# Mutating a minibinder against an archaeal ParB/Sulfiredoxin domain-containing protein

The target is a ParB/Sulfiredoxin domain-containing protein from Archaea.

Target sequence: MGYEANKAGRLMKGTSTETAMEITLVDMAWLKPHEEIQPERVMELQAQFEASGHVDLPLLVDRVTGTILDGHHRFSVGQALGLARMPALLFDYLDEARIAVDTWPGCGRESITKEEIIEMAARGDRTPPKTSRHHIDVPIPMIQVPLSELRSS

Starting binder: MLEVDRKDYPSGLTELAYRAYGMSYEEMRREARRIARRLRREGYDVEAEDVKDQYIYFFVRRRV

A model of the two together, with the target as the first chain:
């Protein structure tokens, strides 16, 4: 029972392959950011992408609207590199009880709702960096998606 | 040993951002718990702790 193992006992690894949480390559044009990036971190991350040749973590994205929940800097690097697609984990965000959202300390805003985030993304509005804070209580897989797979549709 | 950026706010709040490139979310959360325990032992109140955009963030205040 390894690794740690299914569950049948193991904690079912098969459960994680039960389709709810599959990685999807989504069109960059469909994605909608809601938060501004920090340029120096985009530059650092771009260097990491170029050195490794792959994307290691999926964007977390609302399945209905394309709203980015986490991964704004990865999205910005994808734009800078001219990528056509990005790997994403898609959630039914409004109905996903295991994801909650509030704000980070010091951002000047006391609360924010999922609906407000979707609305801002749809309008092309963006909060300052580190405004929305998502609490994500679901497993997020590591990936290794080559950049070459992301340059073409 | 993760590299860290520090930003001090006038209110006495301190932001710490640990670079976590190459780590899974599970690894980042585990490391965040380890770092938070250390910060608390060092006399900080940890007001926020979480992962975002391949960083582990802490917002801390020196305990009075």

Every structure and every effect on binding described here is a computational prediction, not a measurement.

## 1. K52V

Problem: The starting binder is our first parent, the design to beat. What happens when K52V puts valine in its third strand?

Solution: Computed binding goes down sharply. Binder Lys52 forms a salt bridge with target Glu35, rests against Trp104 and hydrogen-bonds to the Ser132 backbone. Valine cannot make those polar links, which may matter in this parent, but the mutant has no reliable placement to confirm it.

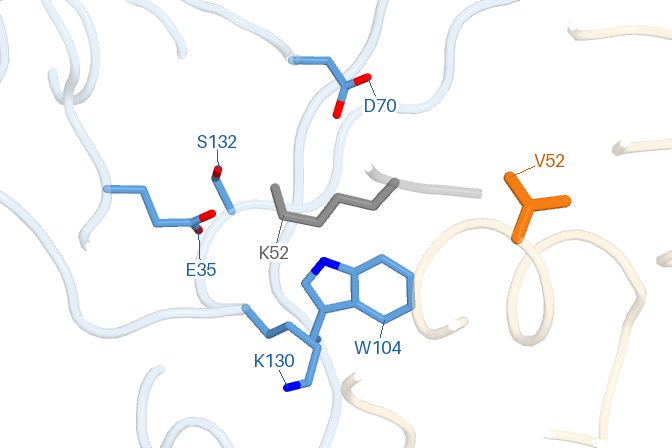
K52V overlaid on the parent's pose, with the old side chain gray, the new one orange and target residues, including Glu35, Trp104 and Ser132, blue. In every panel, a dashed line is a polar contact in that particular model; the text counts only contacts that most of the models share.

## 2. M28K

Problem: How does the binder's first helix respond to a positive charge, M28K?

Solution: Predicted binding is greatly reduced. Both side chains only graze target Leu57, so local contacts explain little. Elsewhere, binder Asp50 trades its salt bridge with target Arg133 for packing, suggesting an indirect effect.

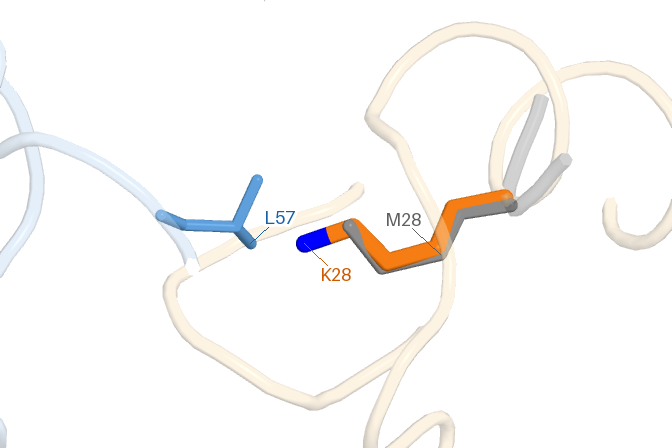
M28K beside target Leu57.

## 3. M23V

Problem: What does shortening a binder loop residue with M23V do?

Solution: Predicted binding is essentially unchanged, and the parent stays. Either residue merely brushes target Leu57 and Met142, so this side chain probably contributes little.

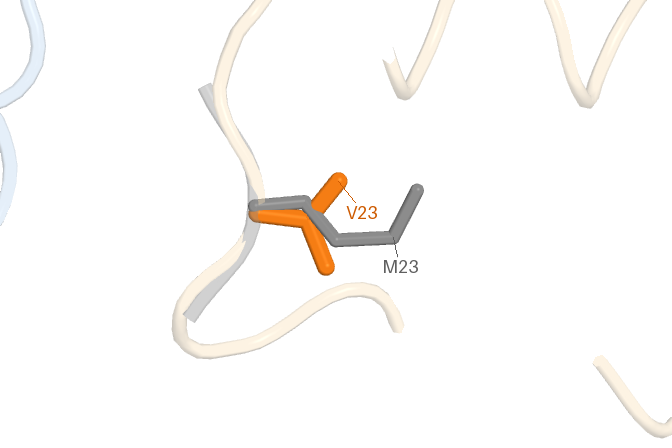
M23V, with no target residue near enough to draw.

## 4. A48Y

Problem: A48Y adds a large ring to the third strand. Which way does binding move?

Solution: The mutation is predicted to weaken binding. Binder Ala48 sits against target Pro105, whereas tyrosine lies against Arg133, and binder Asp50 loses contact with target Trp104. The extra bulk may shift the strand.

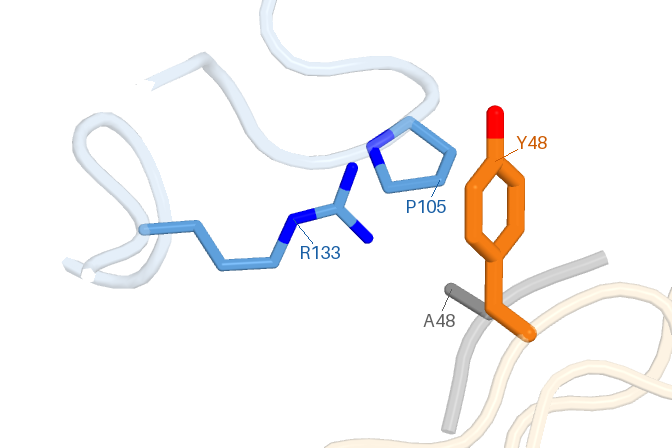
A48Y with target Pro105 and Arg133.

## 5. E15H

Problem: What follows when E15H places histidine in the second strand?

Solution: This is expected to reduce affinity severely, and the mutant's position on the target becomes uncertain. Binder Glu15 pairs with the positive charge of target Lys130, an attraction that a mostly neutral histidine presumably cannot replace.

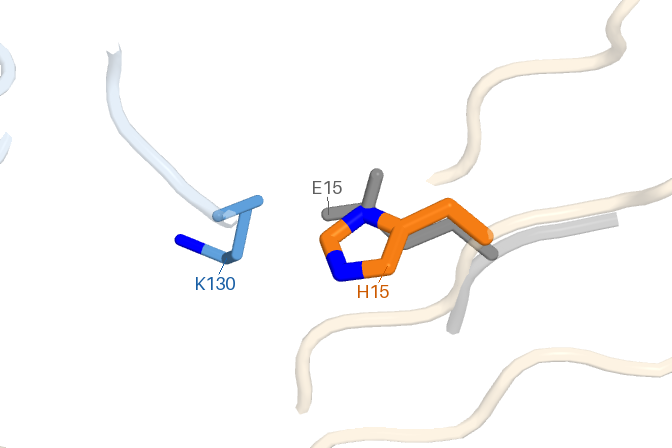
E15H near target Lys130.

## 6. K52T

Problem: How does a small polar residue, K52T, fare in the third strand?

Solution: Computed binding falls steeply, and no dependable binding arrangement emerges. Threonine has a hydroxyl, but lacks the charge and probably the reach for lysine's links to target Glu35 and Ser132.

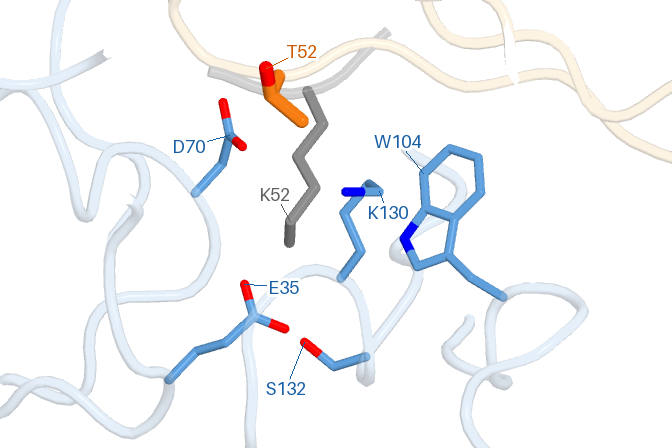
K52T overlaid on the parent's pose, near target Glu35, Trp104 and Ser132.

## 7. D53L and Y57F

Problem: Suppose we remove polar groups from a loop and the fourth strand, with D53L and Y57F. What then?

Solution: The pair is predicted to diminish binding greatly. Binder Asp53 hydrogen-bonds to the backbone of target Gly71, His72 and His73 and forms a salt bridge with Arg74. Binder Tyr57 hydrogen-bonds to target Arg41. The new side chains can do none of this, but the mutant's placement is uncertain and neither mutation can be blamed alone.

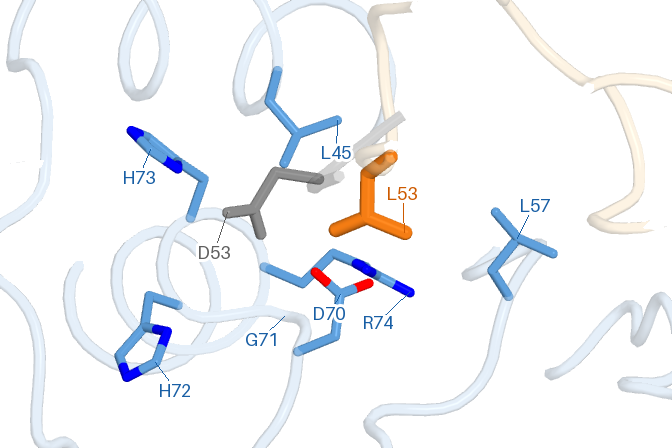
D53L overlaid on the parent's pose, beside target Asp70 through Arg74.

## 8. Y21R

Problem: Y21R exchanges a ring in a binder loop for a long, basic side chain. What do you expect?

Solution: Predicted binding is much reduced, with no trustworthy model of the complex. Binder Tyr21 lies against target Leu45 and Gln48 and hydrogen-bonds to Glu44. Arginine could in principle pair with Glu44, but probably covers this helix less well than a ring.

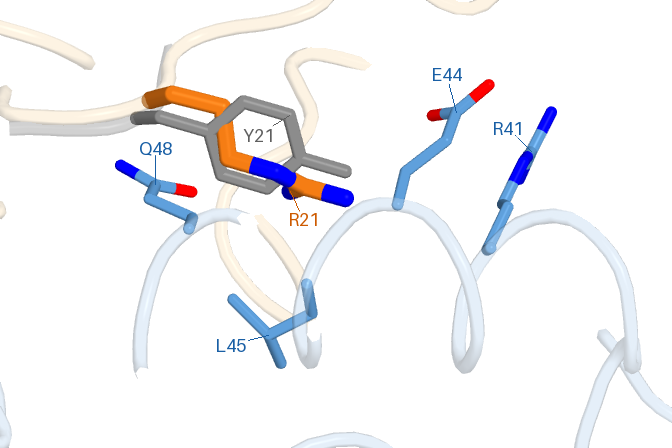
Y21R with target Arg41, Glu44, Leu45 and Gln48.

## 9. E15Q

Problem: What if E15Q keeps glutamate's shape in the second strand but removes its charge?

Solution: Computed binding goes down. Binder Gln15 still reaches target Lys130, with a hydrogen bond and packing replacing the salt bridge. Taken with E15H, this suggests that the charge itself helps this parent.

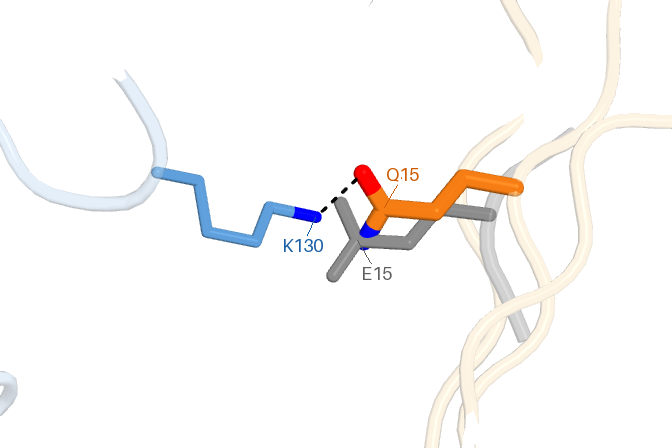
E15Q beside target Lys130.

## 10. D53R and Y55W

Problem: D53R reverses a loop charge while Y55W enlarges a ring in the fourth strand. What is the combined effect?

Solution: The mutations are expected to reduce affinity greatly, and the mutant cannot be placed reliably. Arginine would face target Arg74 with a like charge, while tryptophan lacks the hydroxyl of binder Tyr55, which hydrogen-bonds to target Glu44. Either could be responsible.

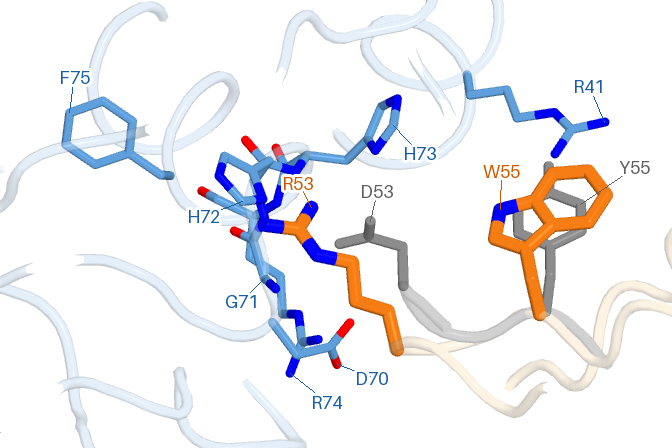
D53R and Y55W overlaid on the parent's pose, near target Arg41 and Asp70 through Phe75.

## 11. E49Y

Problem: What comes of replacing an acid in the third strand with an aromatic residue, E49Y?

Solution: The mutation is predicted to boost binding, and this mutant becomes the parent. Binder Glu49 hydrogen-bonds through its backbone to target Arg133, whereas Tyr49 hardly meets that residue. The contacts do not explain the gain.

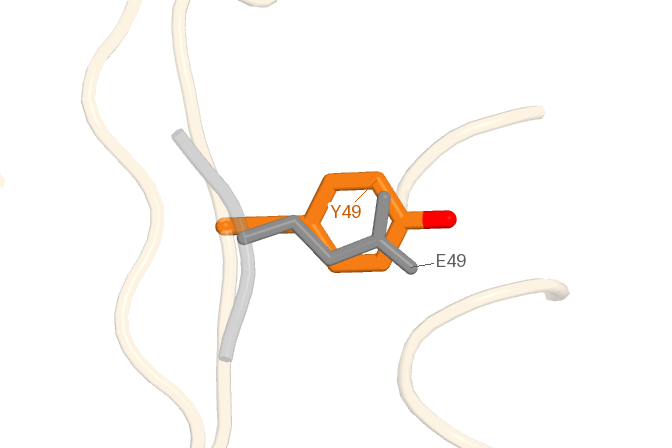
E49Y, with no target residue close enough to show.

## 12. S24H and K52F

Problem: With Tyr49 in place, how do S24H in a loop and K52F in the third strand perform?

Solution: Computed binding drops far below the parent's. Binder His24 keeps serine's contact with target Met142, but binder Phe52 gives up lysine's salt bridge to target Glu35 and its packing against Trp104 and Lys130. That makes K52F the likelier cause, although it is not tested alone.

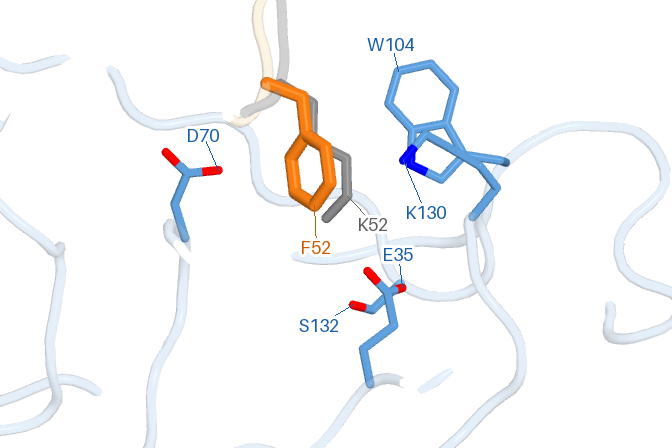
K52F with target Glu35, Trp104 and Lys130.

## 13. A17Y

Problem: A17Y enlarges a small residue in the second strand. Does binding rise or fall?

Solution: Predicted binding is reduced. Binder Ala17 scarcely reaches target Arg41, while tyrosine both leans on it and hydrogen-bonds to it. However, the salt bridge from binder Asp50 to target Arg133 disappears, so losses elsewhere may outweigh the new contacts.

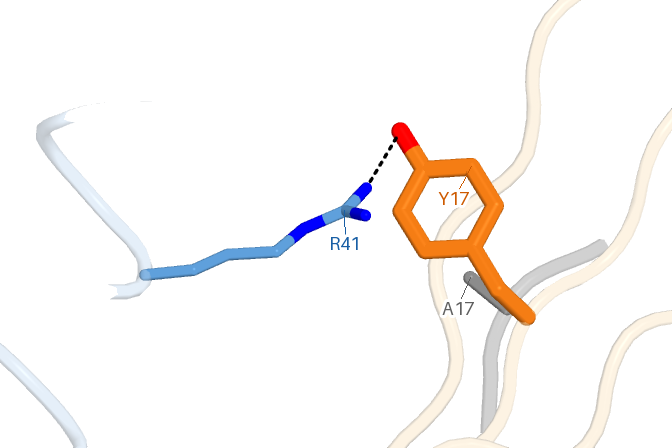
A17Y next to target Arg41.

## 14. R29V

Problem: What does R29V do in the first helix?

Solution: It is predicted to diminish binding. Binder Arg29 reaches across to hydrogen-bond with the backbone of target Ile136. Valine makes no consistent target contact, so the helix appears to lose a tether.

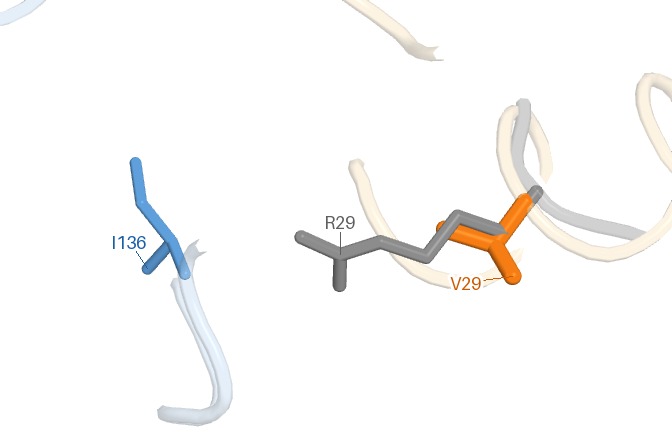
R29V with target Ile136.

## 15. Y21F and K52V

Problem: Y21F removes a hydroxyl from a loop, and K52V returns in the third strand. How do they fare together?

Solution: The pair is expected to enhance affinity, and both mutations join E49Y in the new parent. Binder Phe21 exchanges the hydrogen bond to target Glu44 for packing and still covers Leu45 and Gln48. Binder Val52 loses the salt bridge to target Glu35 but stays against Trp104.

Recall that K52V alone sharply lowers computed binding in the starting design. Lysine is evidently dispensable here, perhaps because of Phe21, Tyr49 or both. A mutation's effect can depend on the sequence around it.

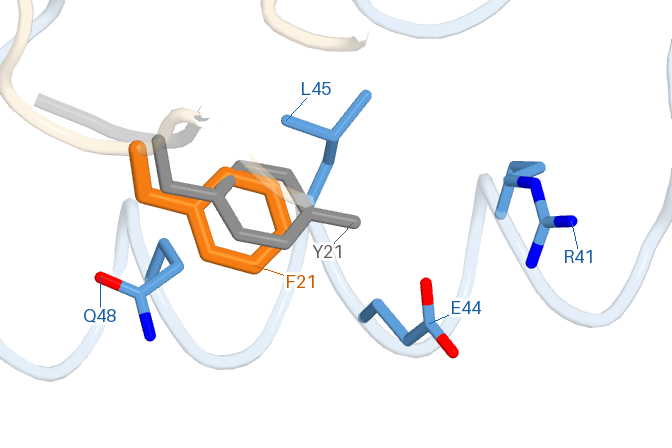
Y21F beside target Arg41, Glu44, Leu45 and Gln48.

## 16. A48G and D53V

Problem: What happens when A48G trims the third strand and D53V makes the following loop less polar?

Solution: Computed binding goes down heavily, leaving the binder's placement unresolved. Glycine removes the methyl group that meets target Trp104 and Pro105, and valine removes the carboxylate facing His73 and Arg74. Both losses plausibly hurt, but we cannot separate them.

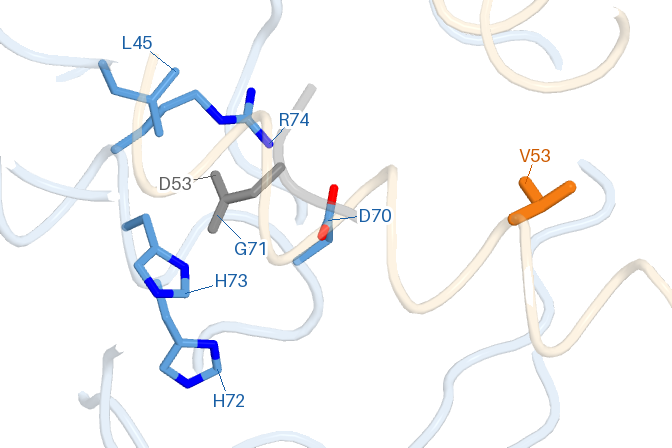
D53V overlaid on the parent's pose, near target Leu45 and Asp70 through Arg74.

## 17. A48F

Problem: How does a purely hydrophobic ring, A48F, do in the third strand?

Solution: It is predicted to weaken binding greatly. Binder Phe48 keeps alanine's contacts with target Trp104 and Pro105 and adds Arg133, yet binder Leu13 comes away from target Pro105. As with tyrosine, bulk here seems to disturb neighboring packing.

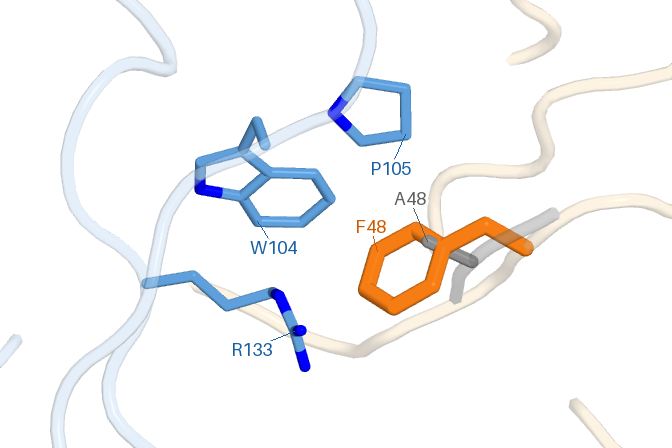
A48F with target Trp104, Pro105 and Arg133.

## 18. A17D

Problem: What is the effect of a short acid, A17D, in the second strand?

Solution: Computed binding goes up, and the mutation is carried forward. Where alanine only skims target Arg41, binder Asp17 forms salt bridges with both Arg41 and Lys130. Binder Glu15 also regains its bridge to target Lys130, absent in the parent. The contrast with tyrosine suggests that complementary charge matters more here than size.

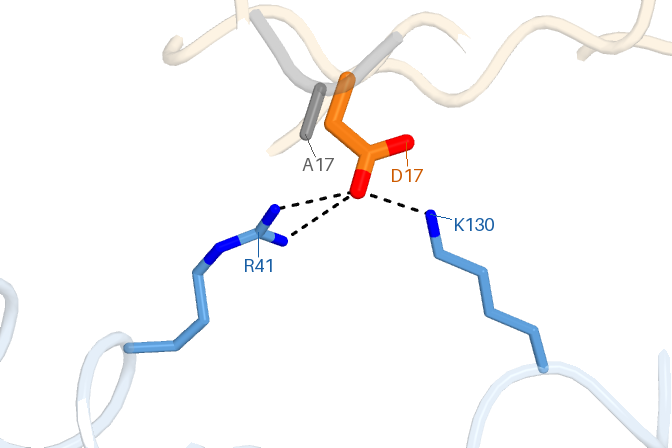
A17D with target Arg41 and Lys130.

## 19. D53S

Problem: D53S puts a small, neutral hydroxyl in the loop after the third strand. What results?

Solution: Predicted binding is sharply reduced. Binder Ser53 hydrogen-bonds to target Asp70 and Arg74, but loses aspartate's salt bridge to Arg74 and its bonds to His72 and His73. Those histidines begin a target helix, where exposed backbone NH groups typically welcome a carboxylate. This preference would also fit the leucine, arginine and valine mutants.

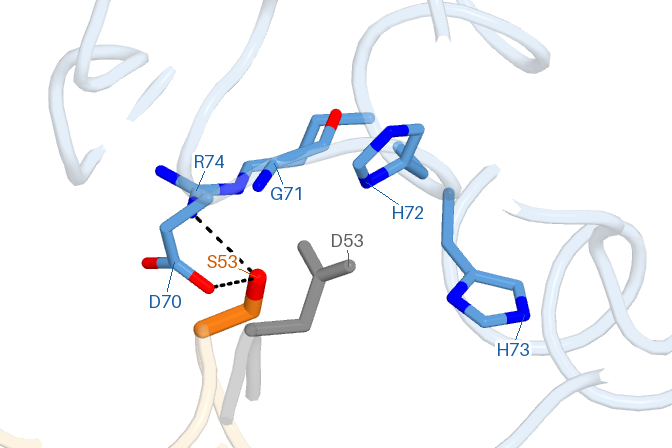
D53S beside target Asp70 through Arg74.

## What the predictions favor

The best design carries A17D, Y21F, E49Y and K52V, and its predicted binding is far stronger than that of the starting binder.

Final sequence: MLEVDRKDYPSGLTELDYRAFGMSYEEMRREARRIARRLRREGYDVEAYDVVDQYIYFFVRRRV

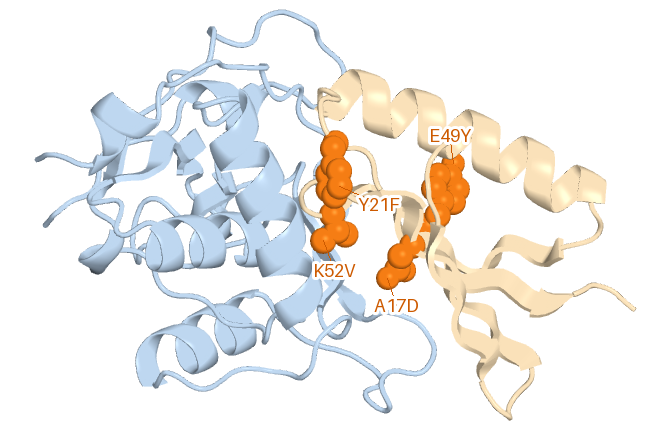
The final complex, with the target pale blue, the binder pale orange and side chains that differ from the start as orange spheres.

The predictions favor acids facing this target's basic residues: binder Asp53 at the helix start containing target Arg74, and binder Glu15 and Asp17 toward the patch formed by target Lys130 and Arg41.

They also favor fitted packing. Binder position 21 suits an aromatic ring against target Leu45 and Gln48, while binder Ala48 stays small beside target Trp104 and Pro105. Binder Arg29 supplies a long hydrogen-bond donor to the target backbone. Binder Tyr25, Tyr55, Tyr57 and Phe59 add aromatic packing, though none is tested alone. Binder Tyr49 is favored for unclear reasons, and Val52 has support only alongside Phe21 and Tyr49.

In the binder, the predictions argue against removing the acids at 15 and 53, placing large rings at 17 or 48, introducing positive charge at 21 or 28, and shortening Arg29 to valine.